Student: A methionine on one of the target's helices catches my eye, because the binder's first and second helices both lean on it. The target is an ANTAR domain-containing protein from Clostridia, possibly just one domain of it, and the binder is a 64-residue minibinder.

The target sequence is: MRDVIIASANRKSAEHIKSILQRDLLFVSEIYQSGAEVLSYASIRPDAVVVCGRLSDGLPAVSLAETLPPGFDVVHLVSSSDAYQGFVSNMVELTMPLDRVEFVSVVRTLTQLSSDITSRKKTRSVEENDLLTLAKQRLCENYGISEREAHRKIQKMSMEQGVRLMDVARKILEED

The starting design is: NRRARAIRRFAAASDGPATSAGRFMWFLMDKLEATDDPAEIAILLDLMEFLMERMERRARRRRQ

Backbone model:
């Protein structure tokens, strides 16, 4: 199981989060205040779940998540007005005020997953990658949306239809 | 199968990417698509189903 660490400029908030987790037997290995401290931890440790609030060095949580090596997932605690609108594969955001049961369930699940799960993505063939790229480009052209928005649209269609991303991509390209 | 049903149910329950549940669904979907391990799949589906039930309960309370 992966260790849990906390990073927050607000020490009282960090101690409160620690008490919530430890009451449910999720032990916190370290409490930090800055993103730089988390990155130092990651330079000598293979994995962790990082519960992250606002960081004392001003590093955005998105930047932290993108910089962390494989094996690190970030649980970012935010107000609804500060929520990140893009996509980062190793970060989840939970809005304040926390639903305690939900929060503990998320952290527990992440500690139980293998730390290499994100890096184990199925190898897609060159043809499959080309199809996804073309489908996203088609959506960008037809709807005037960004590549990121096109990616989310394909994912949402896959979720709604219960089919693979490739099946959605083919459908998009065939409807010309 | 359970995987396909959970994905469709969550998509139907989500009102868009702006909700915390919708953003968390993107995170869970990436993990779920990256693994063929039945134990990891079961853990992820358990969390998805748990969160869907809580979201549905909260939505009903807000309407009442």
């Amino acid at each position: 199981m992966r260790d849990v660490i906390i990073a927050s400029a607000n020490r009282k908030s960090a101690e409160h989060i620690k008490s919530i987790l430890q009451r449910d037997l999720l032990f916190v290995s370290e409490i930090y205040q800055s993103g730089a401290e988390v990155l130092s931890y990651a330079s000598i440790r293979p994995d962790a779940v990082v519960v992250c609030g606002r960081l004392s060095d001003g590093l955005p949580a998105v930047s932290l998540a993108e910089t962390l090596p494989p094996g690190f997932d970030v649980v970012h605690l935010v107000s609804s007005s500060d929520a990140y609108q893009g996509f980062v594969s190793n970060m989840v955001e939970l809005t304040m005020p926390l639903d305690r049961v939900e929060f503990v369930s998320v952290v527990r699940t992440l500690t139980q997953l293998s730390s290499d799960i994100t890096s184990r993505k199925k190898t897609r063939s060159v043809e499959e990658n080309d199809l996804l790229t073309l489908a996203k480009q088609r959506l960008c052209e037809n709807y005037g949306i960004s590549e990121r928005e096109a990616h989310r649209k394909i994912q949402k269609m896959s979720m709604e239809q219960g089919v693979r991303l490739m099946d959605v991509a083919r459908k998009i390209l065939e409807e010309d | 199968n359970r995987r396909a049903r959970a994905i469709r149910r969550f998509a139907a329950a989500s009102d868009g990417p702006a909700t915390s549940a919708g953003r968390f669904m993107w995170f869970l979907m990436d993990k779920l698509e990256a693994t063929d391990d039945p134990a990891e799949i079961a853990i992820l589906l358990d969390l998805m189903e748990f969160l869907m039930e809580r979201m549905e309960r909260r939505a009903r309370r807000r309407r009442q």

How do they fit together?

Tutor: That methionine is target M159, surrounded by binder I7, A11, W26 and M29. Binder helix 2 also lays F24 and F27 against the target strand around V92, while helix 3 follows the target from D99 to S114. All structures and outcomes here come from computed assessments of the interface, with no affinity measured.

Student: Round 1 makes two replacements, A11->W in helix 1 and D36->W in a loop. What happens?

Tutor: Computed binding stays about level. Binder A11 touches target M159 and E160, whereas W11 lies against K156. Binder D36 has no lasting partner, and W36 reaches target R120. Elsewhere, binder D30 gains a salt bridge to target K121, but W26 leaves target Q155 and K156. Gains and losses may cancel, and the starting design remains the running best.

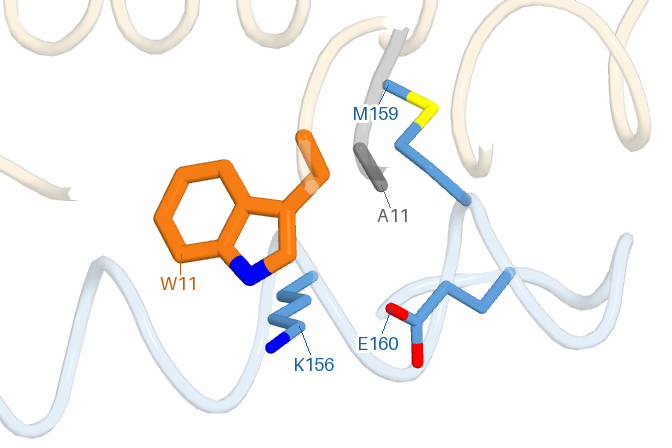
Binder A11->W is shown near target K156, M159 and E160, with the old side chain gray, the new one orange and target residues blue. Dashes in these pictures mark polar contacts in a single prediction; the description keeps to bonds found in a majority of the models.

Student: What about D36->W alone, in round 2?

Tutor: It is predicted to weaken binding, so it is dropped. The tryptophan again meets target R120, and binder E33 gains target L165. Added contacts do not explain a decline, though a large aromatic group may suit this loop less well than a small, charged aspartate.

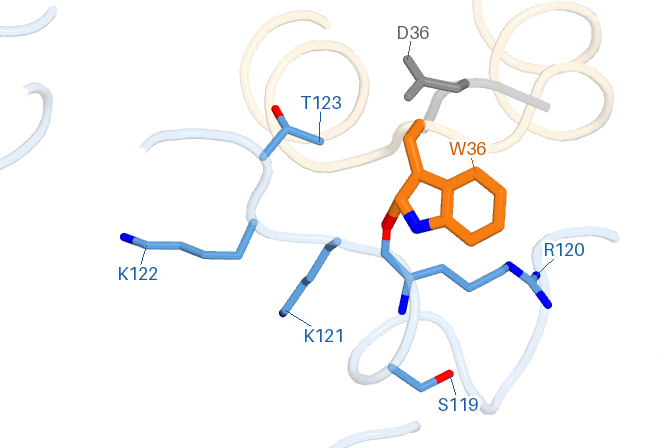
Binder D36->W is shown with the target stretch from S119 to T123.

Student: Round 3 pairs F10->S in helix 1 with L51->F in helix 3. How does that fare?

Tutor: Expected affinity is essentially unchanged, and neither is kept. Binder F10 only grazes target M159, so serine has little contact to lose. The larger F51 retains target E102 and reaches V106. Meanwhile, binder I7 and A11 give up target M159 and A12 takes it on, which looks like rearrangement without net benefit.

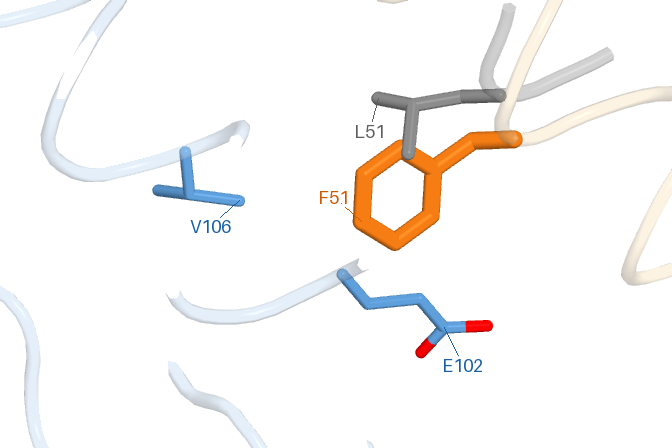
Binder L51->F is shown with target E102 and V106.

Student: In round 4, what comes of A11->L with E40->D in helix 3?

Tutor: The pair is expected to reduce affinity and is discarded. The binder shifts, L11 hardly reaches target M159, and I7 loses it. The shorter D40 keeps target L113 and the S114 backbone and adds a hydrogen bond to S114, but lacks the glutamate's salt bridge to target R120. This round cannot separate the two effects.

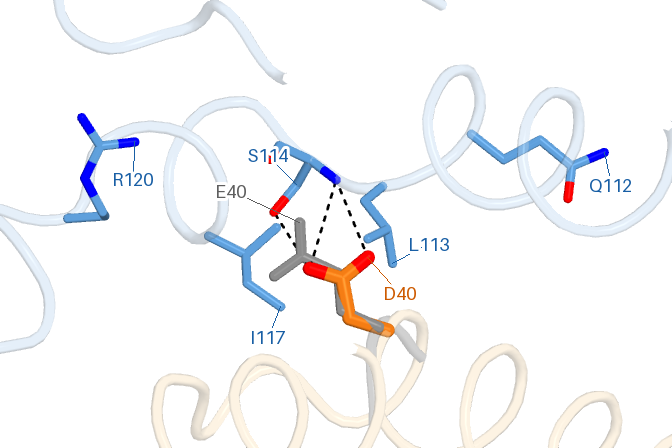
Binder E40->D is shown with target L113, S114 and R120.

Student: And E40->L, in round 5?

Tutor: Computed binding goes down, so the running best stands. Leucine touches target I117 in place of L113, and the hydrogen bond to the S114 backbone and the salt bridge to R120 both disappear. A hydrocarbon side chain can supply neither, which suggests that this target loop prefers a polar partner here.

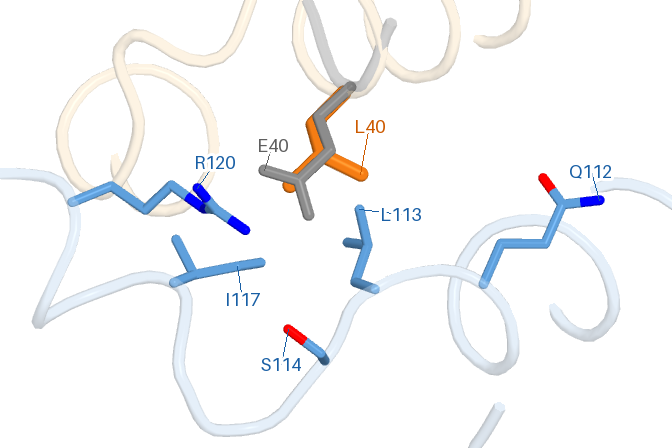
Binder E40->L is shown with target L113, S114, I117 and R120.

Student: Round 6 tries I43->L in helix 3. What is the result?

Tutor: It is predicted to weaken binding, and isoleucine stays. Binder I43 brushes target T109, Q112 and L113, while leucine settles against Q112. The contacts offer no clear cause. The two side chains are equal in size, so their different branching may matter.

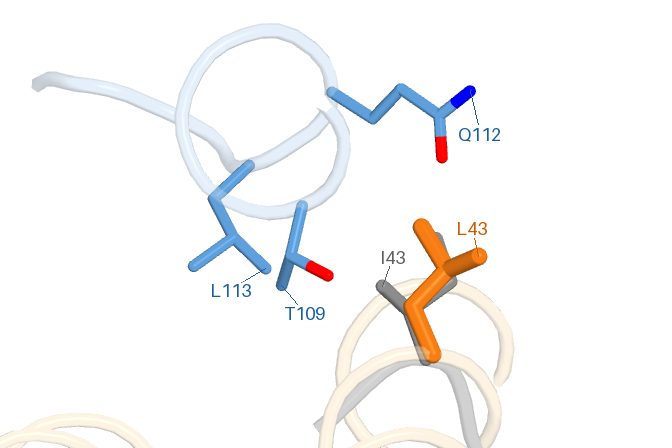
Binder I43->L is shown with target T109, Q112 and L113.

Student: What does A11->I do in round 7?

Tutor: This replacement is expected to reduce affinity and is left behind. Isoleucine keeps target M159, but target E160 passes to binder A12, and binder I7 loses M159. None of the larger residues tried here preserves both of alanine's contacts, so a small side chain may help helix 1 sit close.

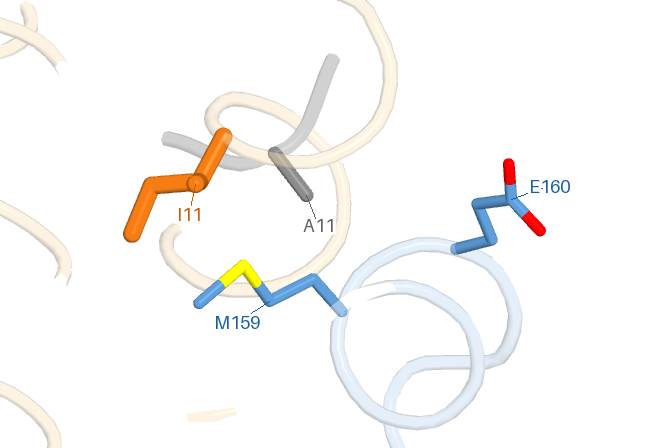
Binder A11->I is shown with target M159 and E160.

Student: Round 8 combines F24->Q in helix 2 with E40->D. Where does that lead?

Tutor: The pair is predicted to strengthen binding greatly, and both enter the running best. Binder F24 rests against target V92 and V106. Glutamine gives up V106, keeps V92 and hydrogen bonds to the backbone of target E93. An amide can satisfy a strand's exposed backbone group as a phenyl ring cannot. Binder D40 again trades the R120 salt bridge for further hydrogen bonding to target S114, and binder I43 settles against target Q112.

Since E40->D also appears in round 4, it is tempting to credit the glutamine. But A11->L could mask a benefit there, and neither of this round's replacements is tested alone, so the credit belongs to the pair.

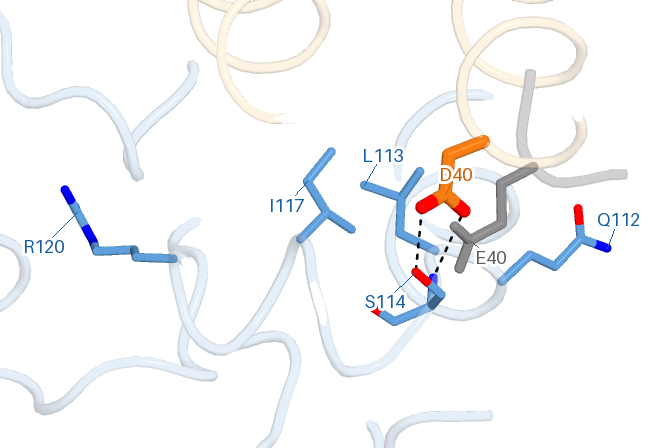
Binder E40->D is shown among target Q112, L113, S114, I117 and R120.

Student: How about D15->R, in the loop after helix 1, for round 9?

Tutor: Computed binding hardly moves, and D15 stays. Neither side chain holds a contact with the target, which probably explains why reversing the charge matters so little. Binder D30 does lose a salt bridge that it makes with target R152 in the running best, without evident cost.

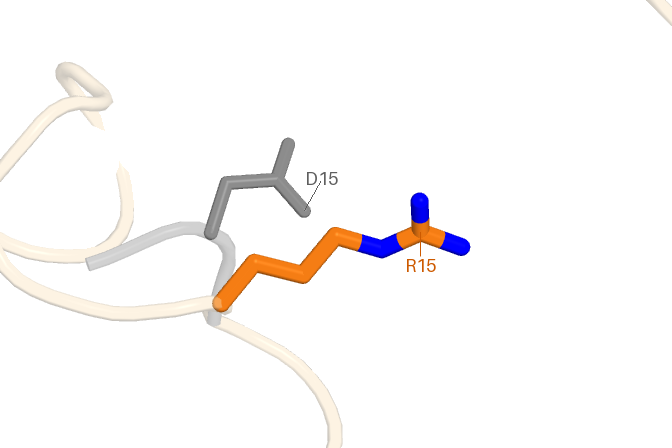
Binder D15->R is shown, with no target residue near enough to draw.

Student: Round 10 places L44->R in helix 3. What follows?

Tutor: Computed binding goes down sharply, and the replacement is rejected. Binder L44 makes a hydrophobic contact with target L113. With arginine, the binder cannot be placed reliably, so there are no new contacts to trust. Plausibly, a long, charged side chain is costly to bury against that leucine.

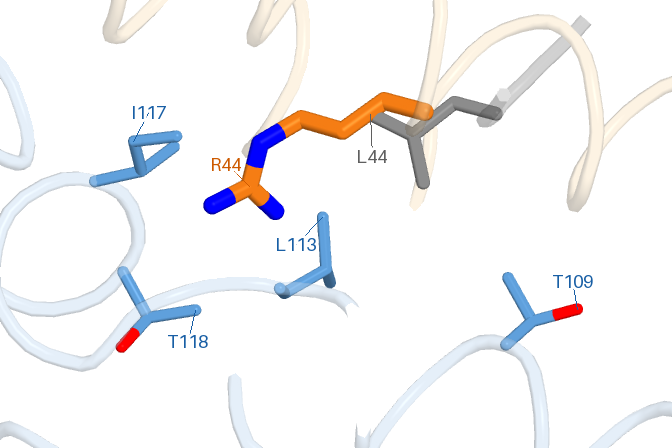
Binder L44->R is shown with target T109, L113, I117 and T118.

Student: And round 11, with R58->Y farther along that helix?

Tutor: It is expected to reduce affinity, so arginine remains. Binder R58 forms salt bridges with target D99 and E102, whereas the uncharged tyrosine finds no stable partner. Other contacts change too, including binder Q24 gaining target L94, but losing the positive charge beside this acidic patch is the likeliest cause.

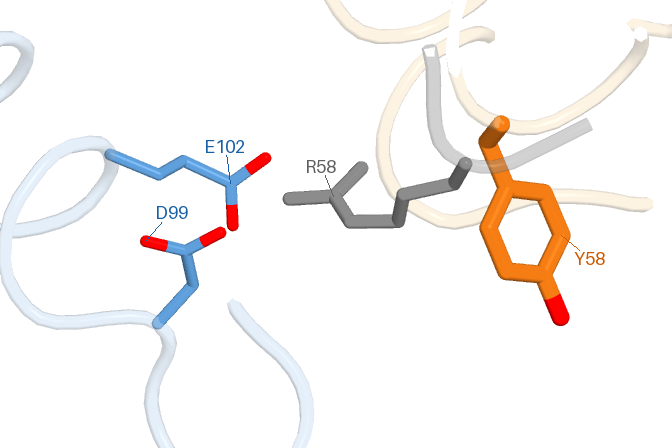
Binder R58->Y is shown with target D99 and E102.

Student: Round 12 makes D30->G and A34->Y, both in helix 2. How do they do?

Tutor: Together they are predicted to weaken binding, and neither is carried forward. Binder D30 touches target S89, pairs with R152 and hydrogen bonds to Q155. Glycine loses all of that and tends to destabilize helices. Binder A34 skims target I117, while Y34 reaches T123. The binder also shifts, separating its W26 from target R152 and K156, and its M29 from M159. Lost polar contacts, added bulk or both could be responsible.

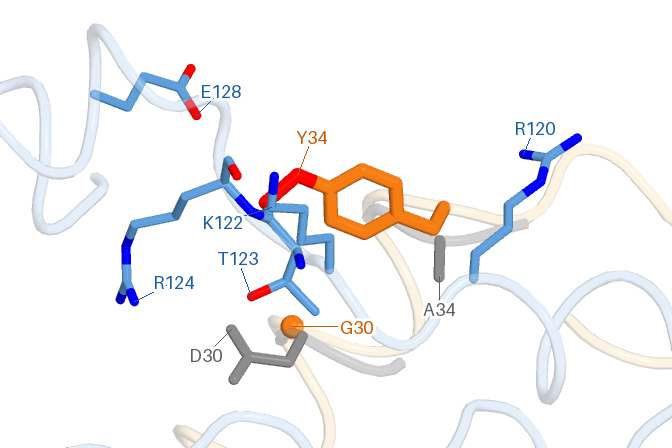
Binder A34->Y and D30->G are shown with target R120, T123 and R124, the old binder overlaid on the new pose.

Student: What is the outcome of F50->V, in helix 3, in round 13?

Tutor: It is expected to enhance affinity and joins the running best. Binder F50 spreads across target V101, E102 and S105, while valine touches only S105. Binder R54, one turn along, now lies against target D99 and V101, so removing the ring may give it room. Farther off, binder R8 gains target G162, and W26 loses target Q155 and K156. A residue's value can depend on what it lets its neighbors do.

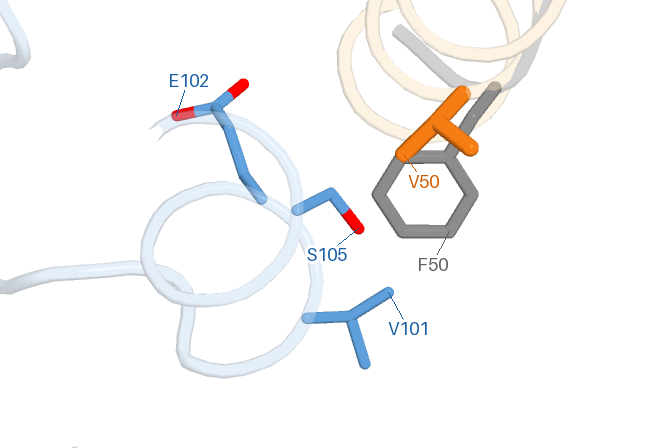
Binder F50->V is shown with target V101, E102 and S105.

Student: Round 14 applies D15->R to this new running best. What happens here?

Tutor: Predicted binding is about the same, so it is not adopted. As before, neither aspartate nor arginine engages the target from this loop.

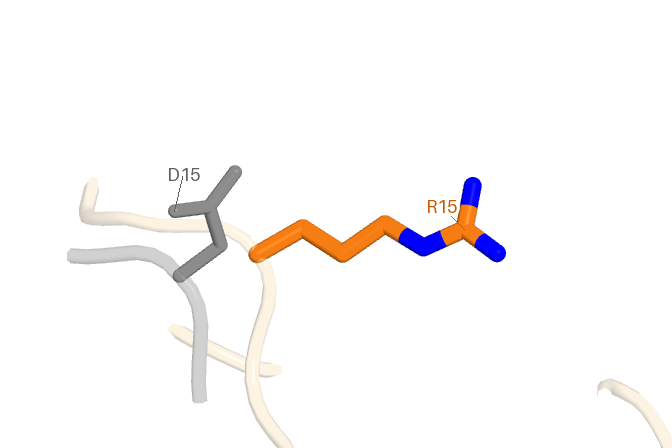
Binder D15->R is shown without target residues, none being close enough.

Student: In round 15, what about M25->W in helix 2 with R54->K in helix 3?

Tutor: Computed binding goes down, and both are set aside. Binder W25 keeps the methionine's contact with target M159 and adds Q155. Binder K54 loses target V101, and its salt bridge goes to E102 instead of D99, so equal charge does not guarantee equal fit. Binder Q24, D30 and K31 also lose target V92, S89 and L113, respectively. Either replacement could be the cause.

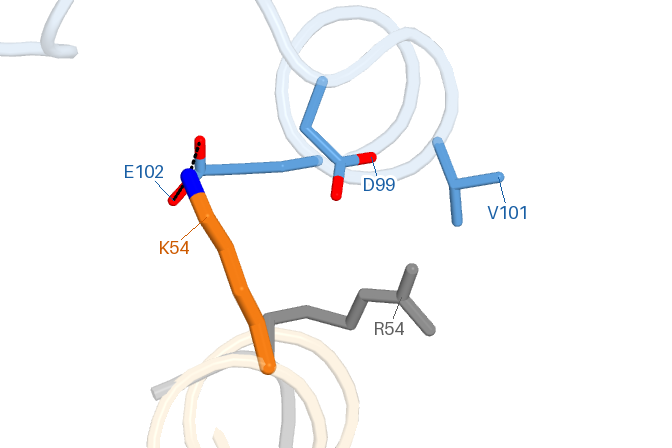
Binder R54->K is shown with target D99, V101 and E102.

Student: Round 16 tries R23->Y in helix 2. How does it compare?

Tutor: It is predicted to weaken binding, so R23 is retained. Arginine lies against target Y84 and forms a salt bridge with E93, while tyrosine merely grazes G86. Binder S20 also loses target E93, and binder D30 and E33 lose their polar links to target R152 and H151. The charge pair may help hold helix 2 in position.

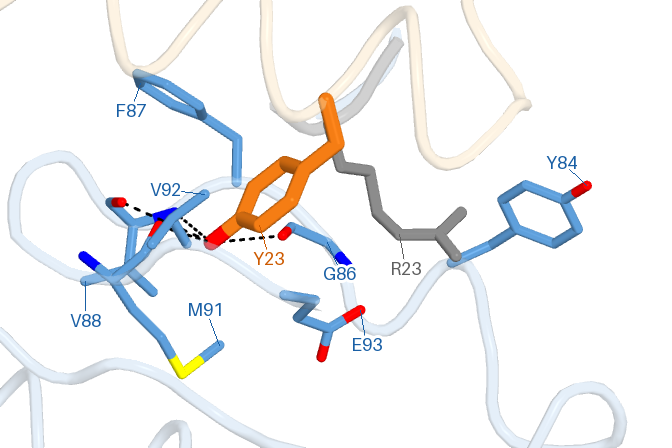
Binder R23->Y is shown with target Y84, G86 and E93.

Student: Which design comes out best overall?

Tutor: The one from round 13, carrying F24->Q, E40->D and F50->V. It is predicted to bind far more strongly than the start, and its interface is modelled with confidence.

Its sequence is: NRRARAIRRFAAASDGPATSAGRQMWFLMDKLEATDDPADIAILLDLMEVLMERMERRARRRRQ

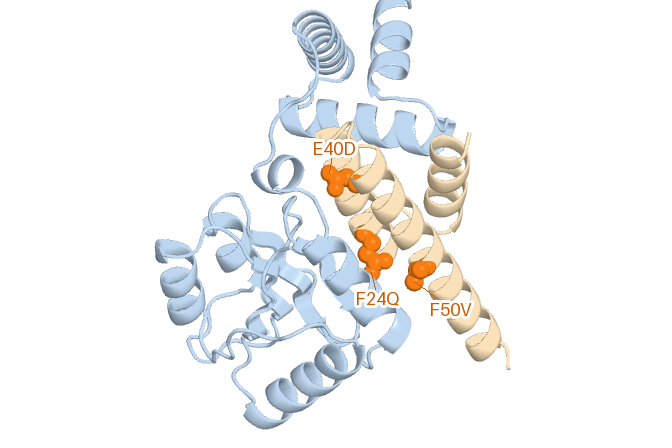
The whole final complex is shown with the target pale blue, the binder pale orange and the side chains that differ from the start as orange spheres.

Student: So what does this target want from a binder?

Tutor: The predictions favor a hydrophobic center with well-matched polar groups around it. Binder F27 covers target S89 through V92 and L110, while binder I43, L44 and L47 line the target from S105 to L113. Binder I7, a small A11, M25 and M29 enclose target M159.

Around these, the predictions favor the combination of an amide at binder position 24, for the target E93 backbone, and a short acid at 40, for target S114. They favor a compact side chain at 50, arginines at 54 and 58 for the target's acidic D99 and E102, and another arginine at 23 for target E93.

They disfavor arginine at binder position 44 most strongly. Also best avoided are leucine at 40 or 43, isoleucine at 11, tryptophan alone at 36, tyrosine at 23 or 58, and the pairings of D30->G with A34->Y and M25->W with R54->K.